The target is a bacterial helix-turn-helix transcriptional regulator.

Target sequence: MIGSIIKKIRELKGYSQEFLADQLNISQSAYSDLENDKSKVYLERLYKIALVLDVEVTEFIINDTSRSIDKENDFSCQHMLLELKRQYESQLKEKDEMIQFLKMQLLKK

Starting antibody Fv: VH: QVQLVQSGAEVKKPGSSVKVSCKASGYPIIYRGVHWVRQAPGQGLEWIGYIKLLLEKTEYNQKFKDKATITADESTNTAYMELSSLRSEDTAVYYCARSALKLDYWGQGTLVTVSS VL: DIQMTQSPSTLSASVGDRVTITCSASSSVKYVHWYQQKPGKAPKLLIYTTSKLGSGVPARFSGSGSGTEFTLTISSLQPDDFATYYCHQDQGLPLTFGQGTKVEVK

Structure prediction before any mutation:
């Protein structure tokens, strides 16, 4: 599901699979597997894809403009991307808390 | 809330260099592009380049490739642009701006004045 | 390089006027963005992907176009709208802006 959303955005932007693969430093076949939902897309890689495509990660739950009236088919993708966003925000909070802890240790010395 | 805060105005002599900072708050800069745009007095906007830190990628307008160096530091959430070998025509306001798709947040601008 | 050429360079208008600014690209682009800038301030995103309003942008602003020709329209000019407007393309390196259109009091 997420792979087909990525594919639609890539095609809208006019990029080839080869270009995406090159920018991500992976093989074209590995990238093709990602678009065809044959491999997992972890949050970090999703953000890299968003950077290459120059879109916000949330755009991967973009309502298909060809389906502007009906959103049912995108509903589970939107929730999945929102859950991925929440997971990422939680990880950022944990990293920020670690950074603040380390800063306090340095200042105490 | 997203904010980009740039370092203060600089007055420089020809031949020197300057490093402008752009500190982001409200989001981690590693996950967004940071662009630099200049505006000479009374002139329009001119794109200098960008950095996409997570991809370890920078791109430059060829006009500025030997003039500008764009870097970023994830630990301080700050992007930088260094201008070298300053000349009077480098006098401008320099903006940083955040991408994805569009430049949705801009820094307040940093005036760099190059005069003897 | 994709050159973006705006017309007119300067436009005198009164409050309530319908204002149209055009942007021509030297080669086809999929969409453009529009920025508003007031003196002494940073540019502000107005319209992205040709026709979508930026956050907090009033509905009197609209954009349209495709290929090489794009327009920004202000349906009823307000005092807050006297500013300089830039179109922008991000599909070809280097990224480029139009030269700007200054909308000033008649």

Every structure and every change in binding described here is a computed prediction, not a measurement.

The first step makes heavy G33I in CDR-H1 (numbering is sequential along each chain), and it outperforms the starting design in silico. The glycine only grazes target L51, whereas the isoleucine rests against target D54. Elsewhere, heavy L55 loses contact with target V52. The added side chain probably fills space that glycine leaves empty. This variant becomes the current lead.

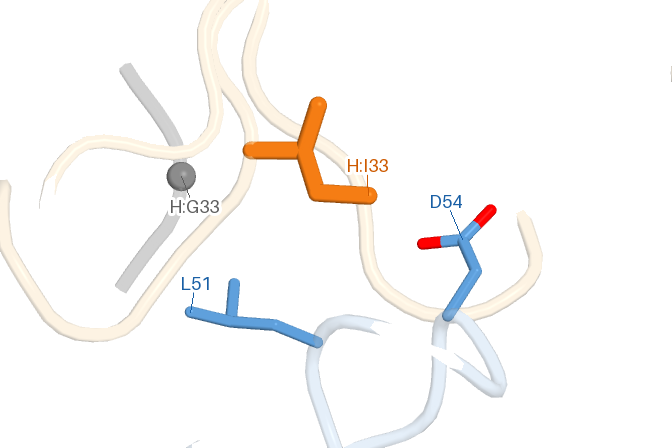
Heavy G33I is shown with target L51 and D54, with the old side chain gray, the new one orange and the target residues blue. These views use one predicted model apiece and draw its polar contacts as dashes; the text counts only contacts that most of the models share.

Heavy L55Q, in CDR-H2, underperforms the current lead by a wide margin. The leucine lies against target K48 and L51 on a helix, and with glutamine the antibody cannot be placed reliably on the target. A polar amide is likely a poor partner for a patch formed by a leucine and the hydrocarbon stem of a lysine.

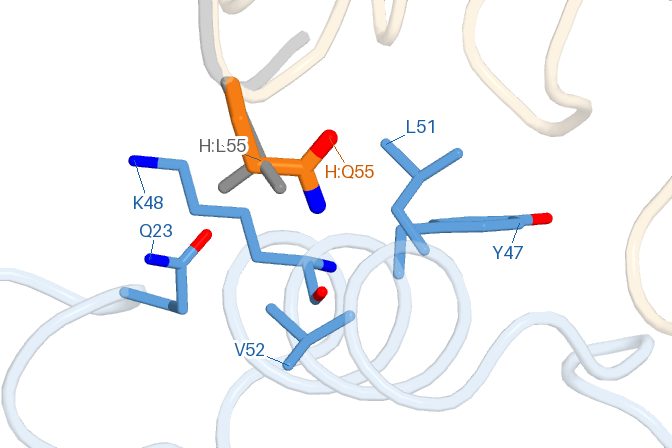
Heavy L55Q is laid onto the earlier design's pose, beside target Q23, Y47, K48, L51 and V52.

The next step, heavy S99Y + A100S in CDR-H3, also underperforms heavily in silico. In the current lead, heavy S99 hydrogen-bonds to target D54 and heavy A100 sits against target V55 and E56. The variant yields no dependable bound structure. Crowding by the tyrosine and added polarity at the alanine's site are both plausible causes, but their effects cannot be separated.

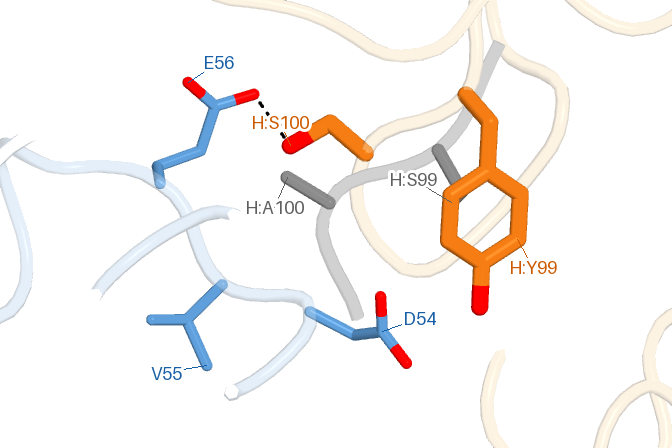
Heavy S99Y + A100S is shown with target D54, V55 and E56.

With heavy L55F, the design underperforms the current lead. The phenylalanine keeps the leucine's contacts with target K48 and L51 and also reaches V52. Meanwhile, heavy K57 stops resting on target Q23, and light D90 moves away from the like charge of target D54. These mixed changes do not clearly explain the result, but touching more of the helix brings no gain in predicted binding here.

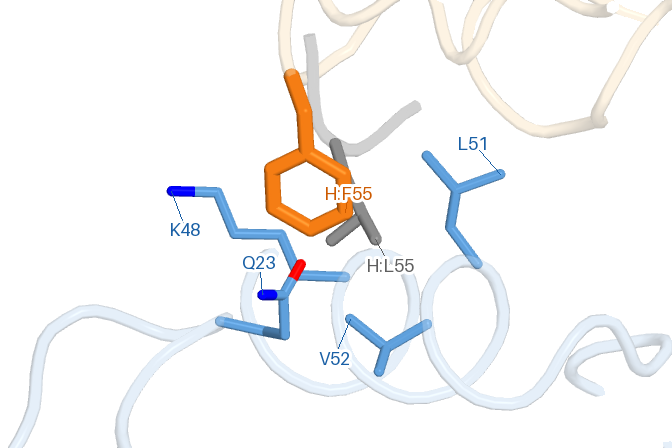
Heavy L55F appears alongside target Q23, K48, L51 and V52.

Heavy R32L + S99R, which removes an arginine from CDR-H1 and adds one to CDR-H3, outperforms the current lead in silico. Heavy R32 had a salt bridge to target E56, while the leucine only brushes target L51 and E56. Heavy S99 had a hydrogen bond to target D54, while the new arginine finds no lasting partner.

The gain seems to be indirect. The antibody shifts, so that heavy I33 meets target L51, heavy K52 forms a salt bridge with target D54, and heavy R98 lies against target E56. In exchange, heavy L101 loses its backbone hydrogen bonds to target D54, and heavy K57 draws back from target Q23. Neither mutation can be credited alone, and both are carried forward with heavy G33I as the current lead.

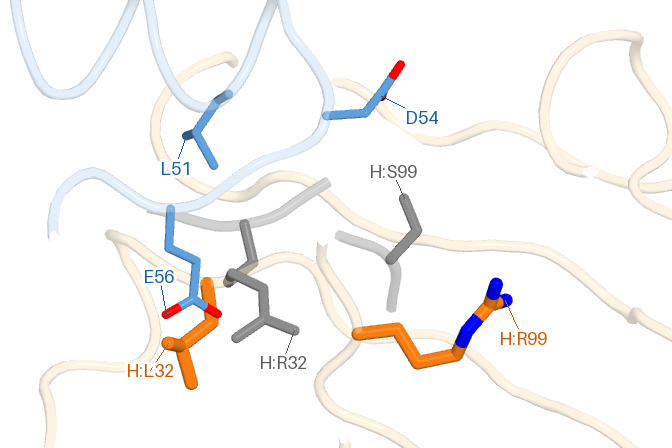
Heavy R32L + S99R is shown with target L51, D54 and E56.

Combining heavy Y31I + K57Y gives a design that underperforms markedly. The isoleucine still touches target Y47, as the tyrosine did, while heavy Y57 has no stable contact to replace the lysine's faint one with target Q23. The pose moves and heavy L32 settles onto target E56, but heavy L54 and L55 both lose target K48, and light K30 loses target G14. The loosened hold of CDR-H2 on the helix may be the main cost.

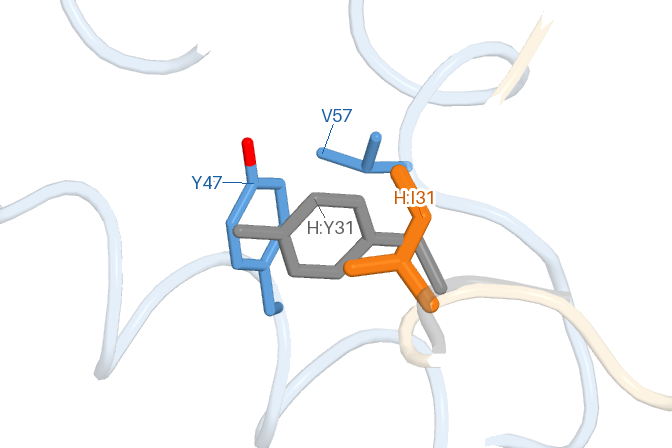
Heavy Y31I is shown with target Y47 and V57, with the old binder laid onto the new pose.

Heavy I33V shortens the side chain by one carbon and greatly underperforms the current lead in silico. Isoleucine spans target L51 and D54, but valine reaches only L51. In a shifted pose, the salt bridge to target D54 passes from heavy K52 to heavy R99, heavy L54 leaves target Y47, and heavy R98 no longer lies against target E56. New contacts from heavy L101 to target I9 and V55 apparently do not compensate.

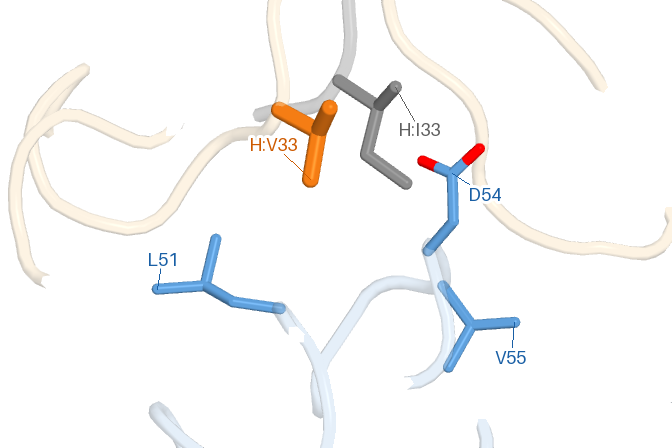
Heavy I33V is drawn with target L51, D54 and V55.

The step to heavy L32F underperforms by a large margin. Leucine lightly touches target L51 and E56, and phenylalanine only skims L51. Three contacts that arrived with the current lead disappear: heavy I33 against target L51, the salt bridge from heavy K52 to target D54, and heavy R98 against target E56. Heavy K57 gains a hydrogen bond to target Q23 and heavy L101 reaches target V55, but light D90 comes close to the like-charged target D54. The ring seems to disturb its neighbours while adding little itself.

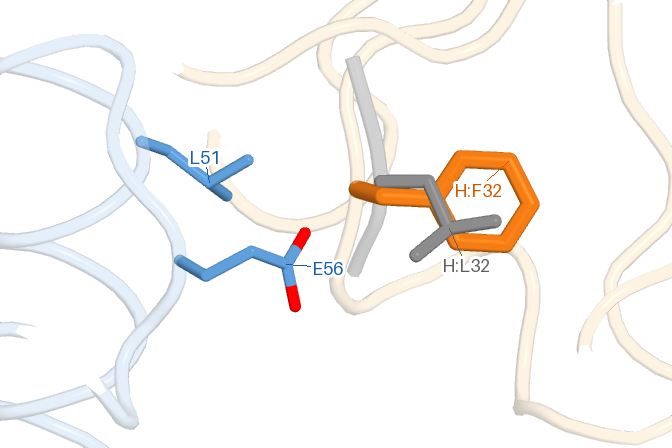
Heavy L32F is shown beside target L51 and E56.

Heavy K52I + L55V, both in CDR-H2, underperforms severely in silico. The lysine rests on target L51, hydrogen-bonds to its backbone and pairs with target D54, while the leucine covers target K48 and L51. No trustworthy pose emerges for the variant. Isoleucine can supply neither of the lysine's polar interactions, which is a likely cause, though the shorter valine may contribute.

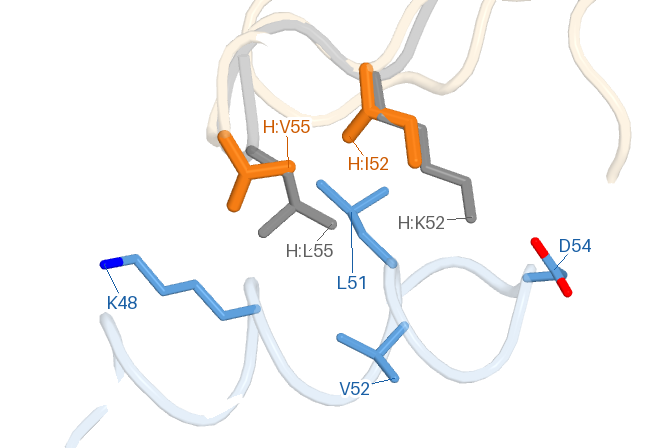
Heavy K52I + L55V is laid onto the earlier design's pose, with target K48, L51, V52 and D54.

Trimming the side chain with heavy I33A underperforms the current lead. Alanine makes only glancing contact with target L51 and D54, where isoleucine fits closely. CDR-H3 also rearranges. Heavy L101 regains a backbone hydrogen bond to target D54 and trades target L12 for V55, and heavy K102 leans on target E59, but both lose their backbone hydrogen bonds to E59. Alanine costs less than valine, so size alone cannot explain this position. Isoleucine may be favored because, of the residues tried, only it sits firmly against both target L51 and D54.

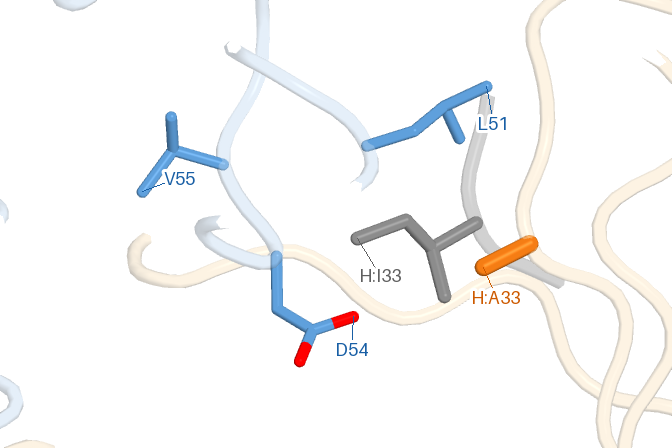
Heavy I33A appears with target L51, D54 and V55.

Heavy R98I + light K30V changes both chains and underperforms sharply. In the current lead, heavy R98 lies along target E56 and forms a salt bridge with it, while light K30 in CDR-L1 rests on target K13 and G14. The variant's placement on the target is uncertain. Losing the positive partner of an acidic residue is a reasonable explanation, but the light-chain mutation could matter too.

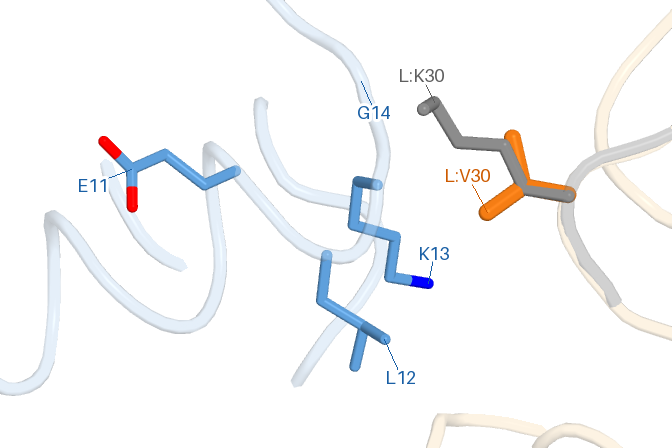
Light K30V is laid onto the earlier design's pose, near target E11, L12, K13 and G14.

With heavy Y50L + K52R, the antibody strongly underperforms in silico. Heavy Y50 has marginal contact with target D54, and the leucine has none that persists. The arginine keeps the lysine's contact with target L51 and its salt bridge to D54, but lacks the hydrogen bond to the L51 backbone, and the antibody adopts a different pose. Keeping the charge is not enough in this pair, perhaps because the lysine's geometry or the tyrosine's bulk helps set the pose.

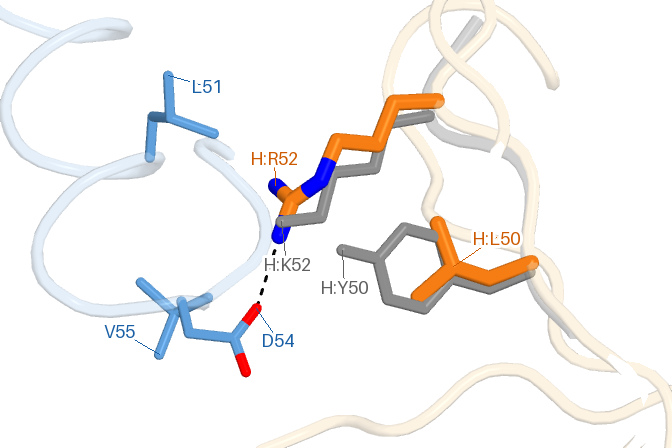
Heavy Y50L + K52R is shown with target L51, D54 and V55, with the old binder laid onto the new pose.

Heavy L32I performs on a par with the current lead. The isoleucine lies more closely against target E56 than the leucine does, and the rest of the interface is unchanged. That closer contact brings no clear predicted benefit, so leucine stays.

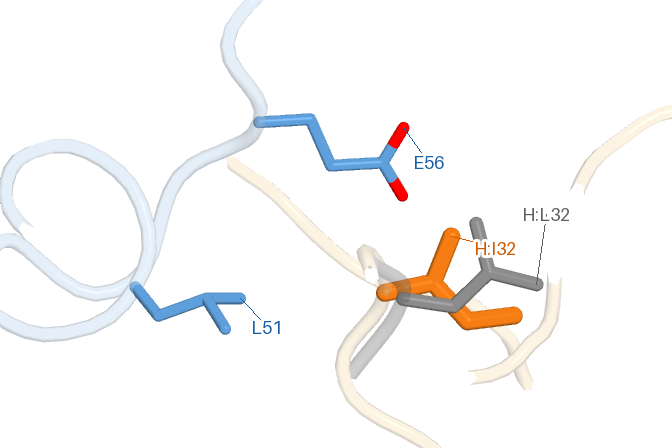
Heavy L32I is drawn beside target L51 and E56.

The mutation heavy Y27R, in CDR-H1, underperforms in silico. The tyrosine skirts target Y47, E56, V57 and T58, while the arginine keeps only a faint touch on T58. Heavy L101 gains contact with target E59, but heavy L103 loses both its packing and its backbone hydrogen bond there, and heavy A100 leaves target V55. Although peripheral, the tyrosine may help keep CDR-H3 seated.

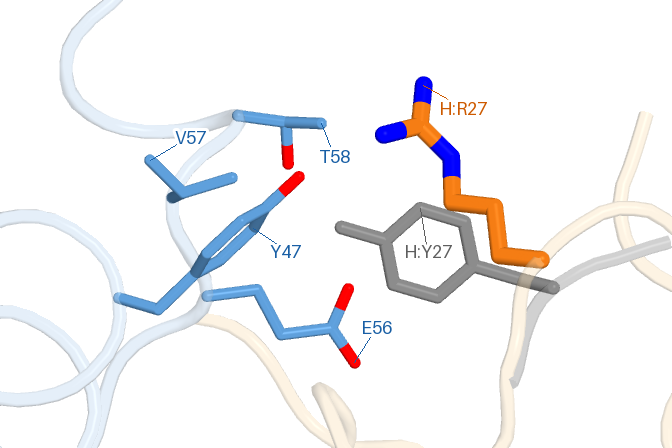
Heavy Y27R is shown with target Y47, E56, V57 and T58.

Heavy Y31F + L103S underperforms the current lead by a wide margin. Phenylalanine preserves the tyrosine's contact with target Y47. Serine keeps none of the interactions of heavy L103, which lies across target E56 and E59 and hydrogen-bonds to E59 through its backbone. Heavy A100 also loses target V55, while heavy L101 picks up target E59. The contacts point to the serine as the likelier cause, although neither mutation is tested alone.

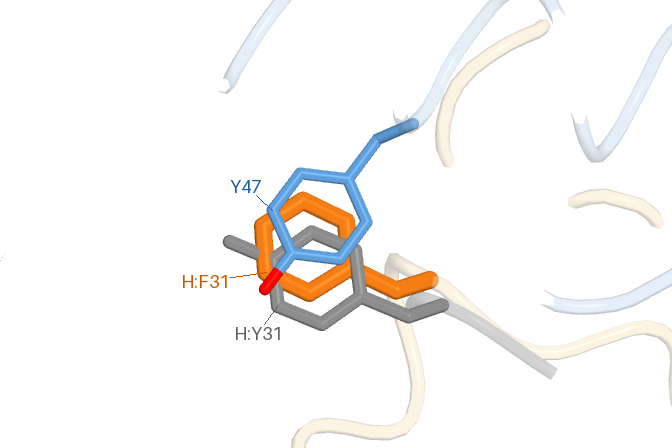
Heavy Y31F appears next to target Y47.

Heavy L32T roughly matches the current lead in silico. Threonine rests against target E56, which leucine only brushes, and no other contacts change. Leucine is retained. Since leucine, isoleucine and threonine fare alike and phenylalanine does not, modest size seems to matter more here than hydrophobicity.

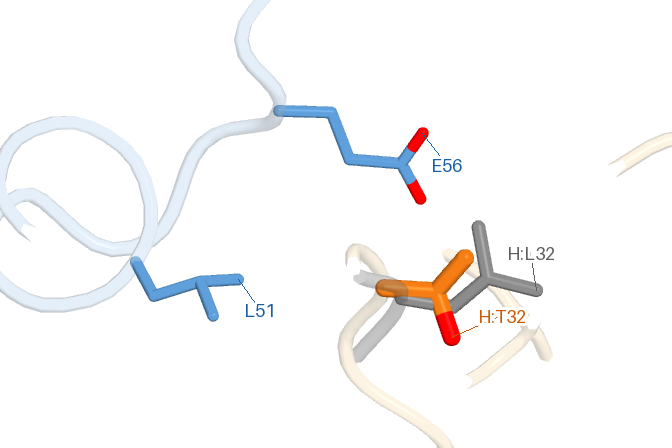
Heavy L32T is shown with target L51 and E56.

The step heavy Y31K + light T49G underperforms heavily. Heavy Y31 lies against target Y47, and light T49 in CDR-L2 just reaches target L12. The variant has no reliable pose from which to read new contacts. A flexible, charged lysine may substitute poorly for ring-to-ring packing, and glycine may loosen the light-chain loop.

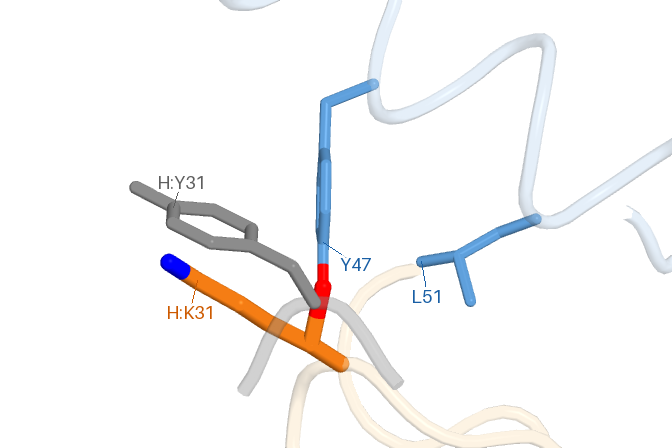
Heavy Y31K is drawn with target Y47 and L51.

The best design overall is the current lead, heavy G33I + R32L + S99R. It far outperforms the starting antibody in silico, and its interface is predicted with confidence.

Final sequence: VH: QVQLVQSGAEVKKPGSSVKVSCKASGYPIIYLIVHWVRQAPGQGLEWIGYIKLLLEKTEYNQKFKDKATITADESTNTAYMELSSLRSEDTAVYYCARRALKLDYWGQGTLVTVSS VL: DIQMTQSPSTLSASVGDRVTITCSASSSVKYVHWYQQKPGKAPKLLIYTTSKLGSGVPARFSGSGSGTEFTLTISSLQPDDFATYYCHQDQGLPLTFGQGTKVEVK

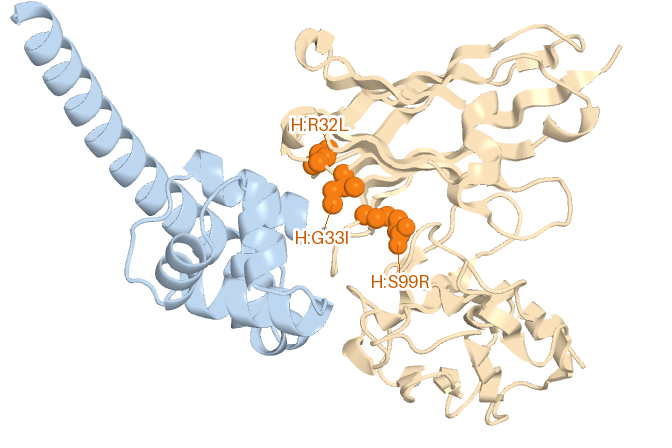
The whole final complex is shown with the target pale blue, the binder pale orange and the side chains that differ from the start as orange spheres.

The predictions favor a binder that covers the target's Y47, K48 and L51 patch with nonpolar side chains and meets the nearby acidic residues with well-placed positive charges. The patch is served by an aromatic ring at heavy 31, leucines at heavy 54 and 55, and an isoleucine at heavy 33 that spans target L51 and D54. The charge pairs are heavy K52 with target D54, heavy R98 with target E56, and heavy K102 with target D70, and heavy K52 also hydrogen-bonds to the backbone of target L51.

In CDR-H3, the favored arrangement has a small alanine at heavy 100 against target V55, leucines at heavy 101 and 103, and backbone hydrogen bonds from heavy 101 through 103 to target E59. Heavy L101, light K30 and light Y31 cover target L12 to G14. Heavy 32 accepts leucine, isoleucine or threonine, each tested only alongside heavy R99.

The predictions disfavor phenylalanine at heavy 32, shorter side chains at heavy 33, glutamine or phenylalanine at heavy 55, and arginine at heavy 27. Replacing heavy Y31, K52, R98 or L103 also looks risky, though that evidence comes only from paired mutations. Above all, they favor preserving this set of contacts as a whole over adding one more at the mutated residue.